Mutating a nanobody against a Streptomyces carrier domain-containing protein

The target was a carrier domain-containing protein from Streptomyces, possibly a single domain of it: MTAEAPITQRAISAVVQASIASELGLPEEERVDRRTAFVDLGLDSAALIGLAGAVTEELGFEVPTEWLFDHPTVHSLSAFLADALAAPEPARG

The starting nanobody, numbered sequentially along the chain, was: QVQLVESGGALVQPGGSLRLSCAASGFTFSGSYTSWYRQAPGKEREWVAAIYGKRGSTSYEDSVKGRFTISRDDARNTVYLQMNSLKPEDTAVYYCARVDTVPLRLVHYWGQGTQVTVSS

Every structure and outcome here reflects a computational prediction, and none was measured at the bench.

1. R55Y, in CDR2, was predicted to be tolerated, with no real change in rank. The arginine had formed a salt bridge with target E58, whereas the tyrosine only grazed that residue. The ion pair apparently contributed little, as is common for charges open to solvent. The starting design remained the baseline.

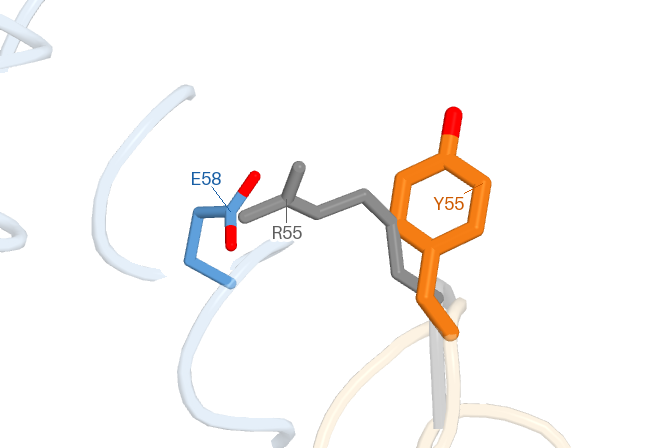
R55Y beside target E58, with the old side chain in gray, the new one in orange and the target in blue. In every panel, a dashed line is a polar contact in that particular model; the description keeps to bonds found in a majority of the models.

2. Y33H, in CDR1, was predicted to be severely damaging. Y33 had rested against target F61 and L85 while its backbone hydrogen-bonded to that of target G60. With histidine, the nanobody could not be placed reliably, so there were no new contacts to inspect. A smaller, more polar ring probably suited this hydrophobic patch poorly.

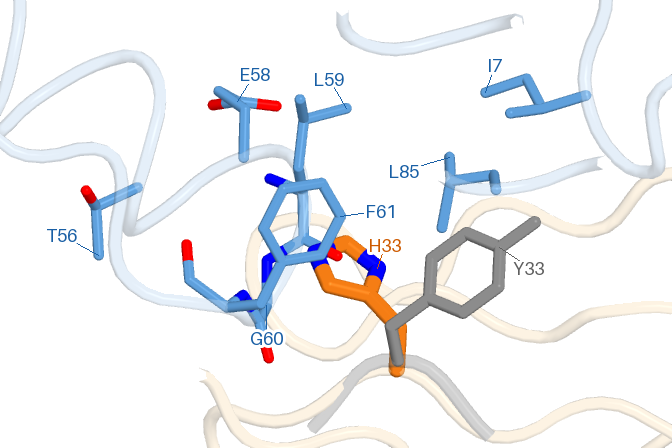
Y33H superimposed on the baseline pose, near target G60, F61 and L85.

3. With Y52H, in CDR2, the modelled interface deteriorated sharply. The tyrosine had lain against target I7 and L59, and the histidine variant gave no trustworthy binding mode. Those aliphatic side chains may have needed the broader nonpolar face that tyrosine offered.

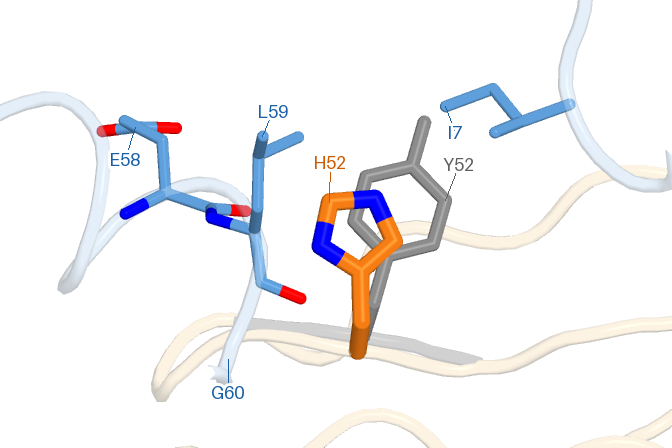
Y52H overlaid on the baseline pose, with target I7, E58, L59 and G60.

4. Y33F was predicted to stabilize the complex. Phenylalanine kept the backbone hydrogen bond to target G60 and the contacts with F61 and L85, and also reached target P6 and I7. Elsewhere, binder G53 gained a backbone hydrogen bond with target L59, although binder E61 came near the similarly charged target E4. Removing the hydroxyl plausibly let the ring settle among nonpolar neighbours. This candidate became the baseline.

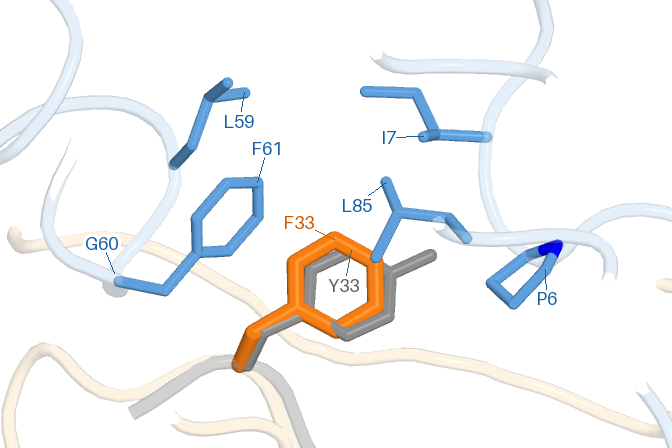
Y33F among target P6, I7, G60, F61 and L85.

5. The predicted effect of Y52R was strongly negative. The tyrosine's packing against target I7 and L59 gave way to a complex with no dependable geometry. Taken with the histidine result, this suggested that a polar or charged group was a poor substitute for the tyrosine ring.

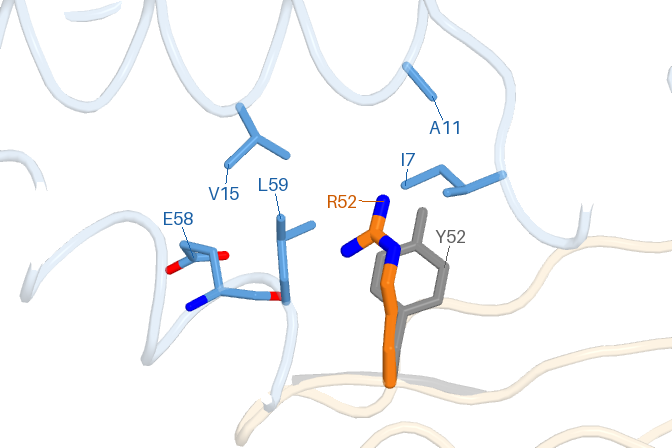
Y52R placed on the baseline pose, near target I7, A11, V15 and L59.

6. S35F, in CDR1, ranked level with the baseline. Serine had only brushed target P6; phenylalanine packed against it, and binder W47 gained a hydrogen bond to the backbone of target A5. The added contacts brought no evident benefit, and the mutation was not kept.

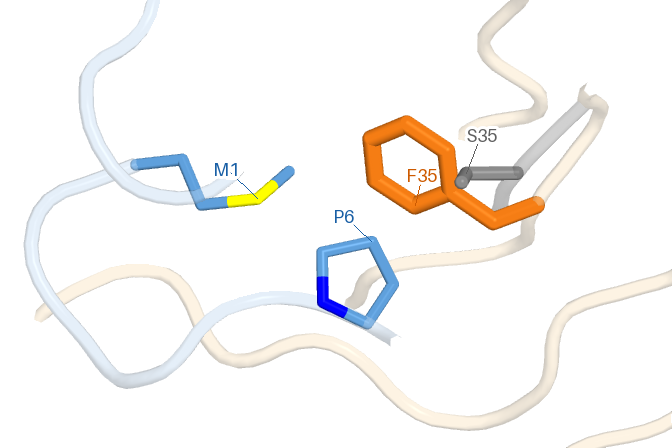
S35F with target M1 and P6.

7. K54S, in CDR2, had an essentially neutral predicted effect. In the baseline, lysine made both a salt bridge and a backbone hydrogen bond with target E57. Serine gave up the ion pair but kept the hydrogen bond and lay against E57, suggesting that the charge was dispensable. The baseline retained K54.

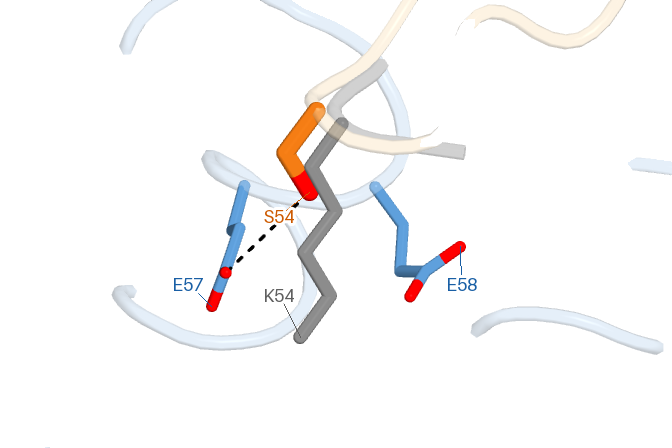
K54S alongside target E57 and E58.

8. G53L, in CDR2, ranked far lower. Glycine's backbone hydrogen bond with target L59 was replaced by one to E58, and the leucine contacted target V15, E58 and L59. Meanwhile, binder Y52 lost its packing against target L59, and binder K54 its backbone bond to target E57. Accommodating the side chain seemed to pull the neighbouring residues out of register.

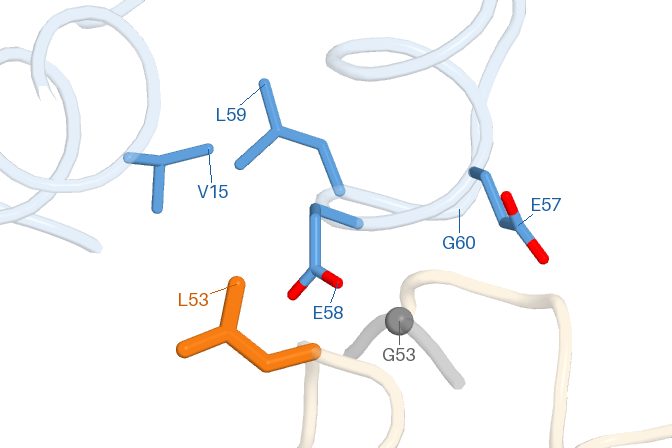
G53L amid target V15, E57, E58, L59 and G60.

9. S32T, in CDR1, left the modelled interface much as it was. Both serine and threonine made only glancing contact with target L59 and G60, so the extra methyl group probably had little to engage. It was not carried forward.

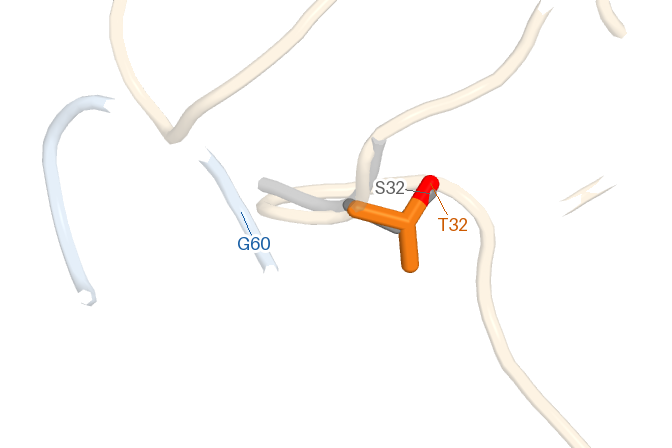
S32T next to target G60.

10. K54N was predicted to be tolerated, without displacing the baseline. Asparagine preserved the backbone hydrogen bond to target E57 but lost the salt bridge, and binder G53 lost its backbone bond to target L59. As with serine, the lysine's charge appeared unnecessary, and the G53 bond also looked expendable.

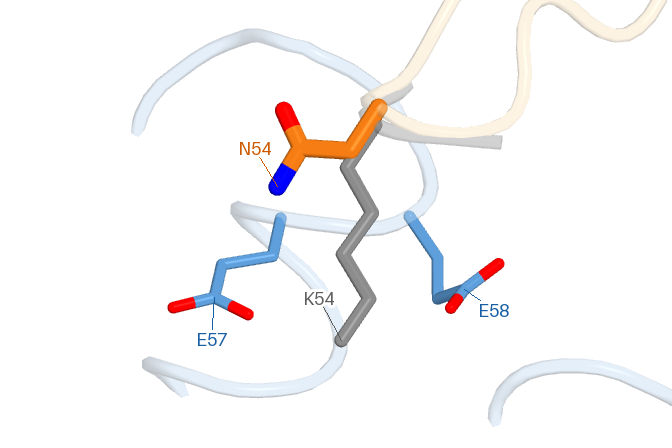
K54N with target E57 and E58.

11. G53S was predicted to destabilize the complex severely. Serine leaned on target E58 in place of glycine's backbone bond to target L59, and binder K54 lost its backbone bond to target E57. The like-charge approach of binder E61 to target E4 disappeared, but that did not rescue the candidate. Even a small side chain seemed too much, perhaps because the loop needed a conformation most accessible to glycine.

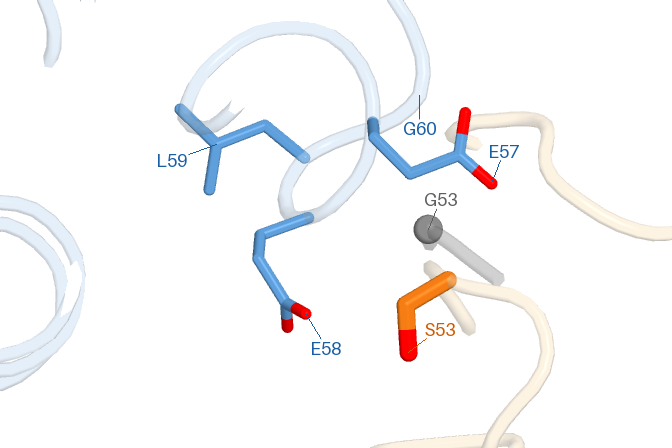
G53S beside target E57, E58, L59 and G60.

12. With F29R, in CDR1, the modelled interface improved. Phenylalanine had made no consistent contact with the target, whereas arginine lay against target G60 and F61. No salt bridge was seen for R29, so the gain may have come from its long side chain adding packing while leaving the charge solvated. F29R joined Y33F in the baseline.

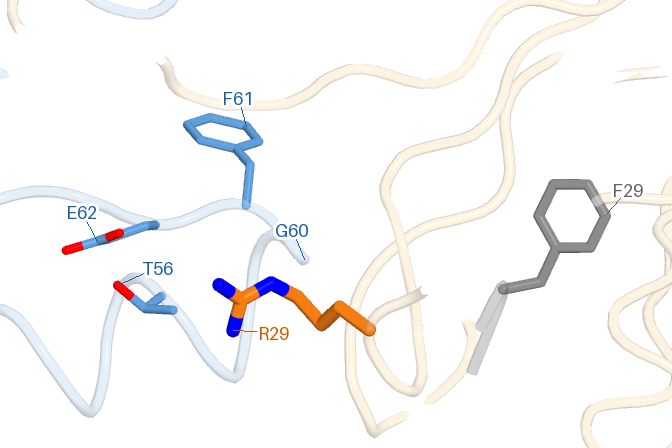
F29R with the previous binder overlaid on the new pose, near target T56, G60, F61 and E62.

13. The reversion F33Y ranked lower than this baseline. Tyrosine held on to target I7, F61 and L85 and the backbone bond to G60, but no longer reached target P6. Binder A50 also lost target P6, and binder W47 lost target E4 and A5, while binder H108 gained contact with target L85. The hydroxyl apparently interfered with seating the target's N-terminal segment, and F33 stayed.

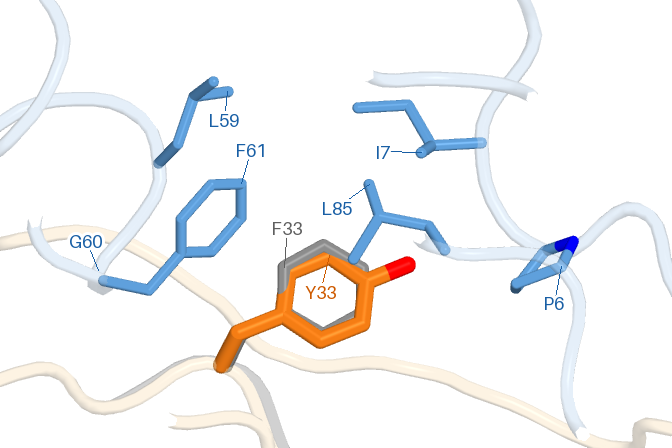
F33Y surrounded by target P6, I7, G60, F61 and L85.

14. F33G had a strongly negative predicted effect. The backbone bond to target G60 survived, but the ring's packing against target P6, I7, F61 and L85 vanished. In CDR3, R105 lost its salt bridge and H108 its backbone bond to target E89, and V107 parted from target A91. The ring therefore seemed to support the interface well beyond its own neighbours.

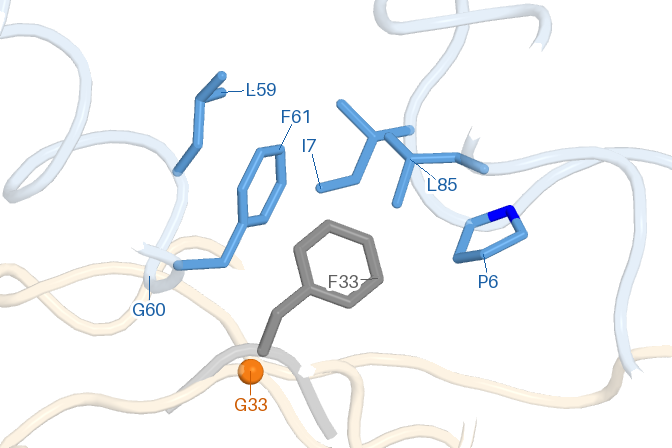
F33G with target P6, I7, G60, F61 and L85.

15. G53L, now on the baseline containing R29, was again predicted to be highly damaging. Here glycine only skimmed target residues E57 to G60, yet the leucine variant could not be positioned with any confidence. Direct contacts did not explain so large a loss, which pointed instead to loop shape or limited room.

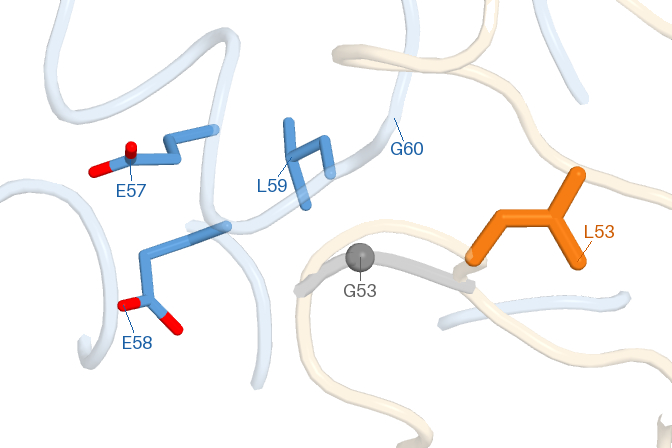
G53L superimposed on the baseline pose, beside target E57 to G60.

16. V107R, in CDR3, ranked about the same as the baseline and was not adopted. Valine had touched target A91, while arginine found no lasting partner. Binder H108 lost its backbone bonds to target E89 and A91 but gained contact with target L85, and binder Y109 also lost target A91. Holding the target's C-terminal tail apparently mattered little, unless the L85 contact compensated.

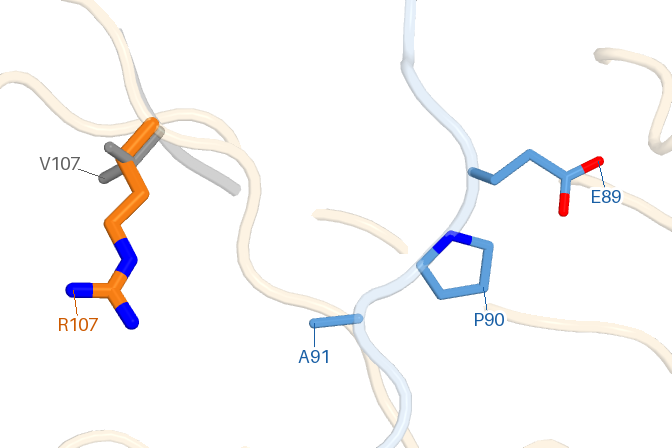
V107R near target E89, P90 and A91.

17. G53Y was predicted to destabilize the complex greatly. Where glycine had made only marginal contact, tyrosine packed against target G60 and formed a backbone bond with target E58. Binder K54 and H108 gained contacts with target E58 and L85, respectively. However, binder R29 lost target F61, binder Y52 lost target L59, and K54 lost its salt bridge to target E57. A side chain here again seemed to disturb its neighbours' fit.

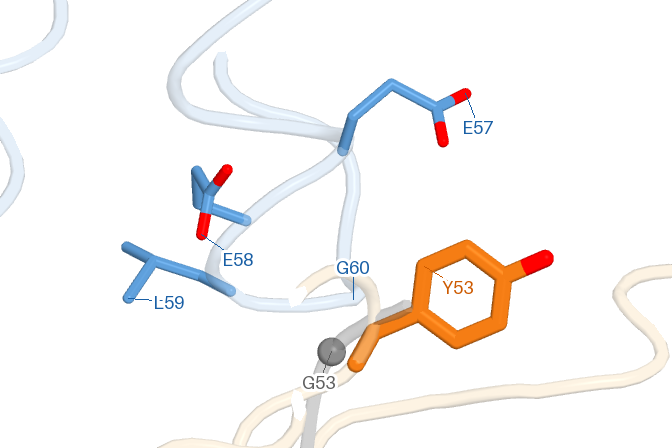
G53Y alongside target E57, E58, L59 and G60.

The best design was candidate 12, carrying F29R+Y33F, which ranked far higher than the starting nanobody and had a confidently predicted interface: QVQLVESGGALVQPGGSLRLSCAASGFTRSGSFTSWYRQAPGKEREWVAAIYGKRGSTSYEDSVKGRFTISRDDARNTVYLQMNSLKPEDTAVYYCARVDTVPLRLVHYWGQGTQVTVSS

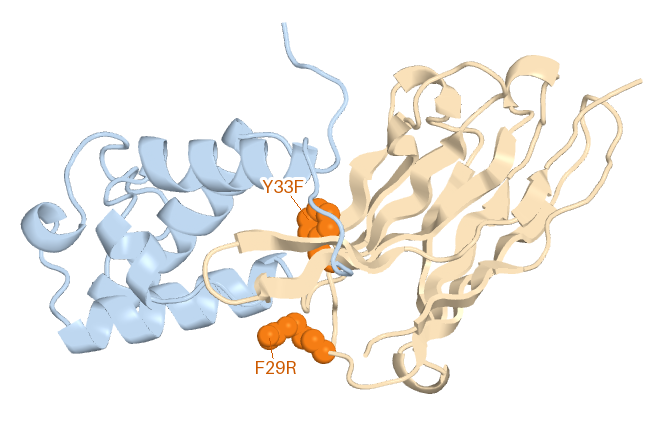
The whole final complex, with the target in pale blue, the binder in pale orange and the side chains from F29R+Y33F as orange spheres.

Overall, the predictions favored a binder that covered the target's hydrophobic surface with nonpolar side chains. At binder position 33, phenylalanine did best, spanning target P6, I7, F61 and L85; tyrosine was poorer, and histidine and glycine far poorer. Binder position 52 favored tyrosine against target I7 and L59, position 53 favored glycine over every replacement tried, and position 29 favored arginine over phenylalanine beside target G60 and F61. In CDR3, V99, T101 and L106 together covered target F61, E62, P64, W67, A84 and L85, although they were never mutated and their preferences remained untested.

The models were more forgiving at binder positions 32, 35, 54, 55 and 107, and the salt bridges to target E57 and E58 could each be given up separately. For stronger predicted binding, the things to avoid were a more polar or missing ring at binder position 33, histidine or arginine at 52, and a side chain at 53, even one that made new contacts of its own.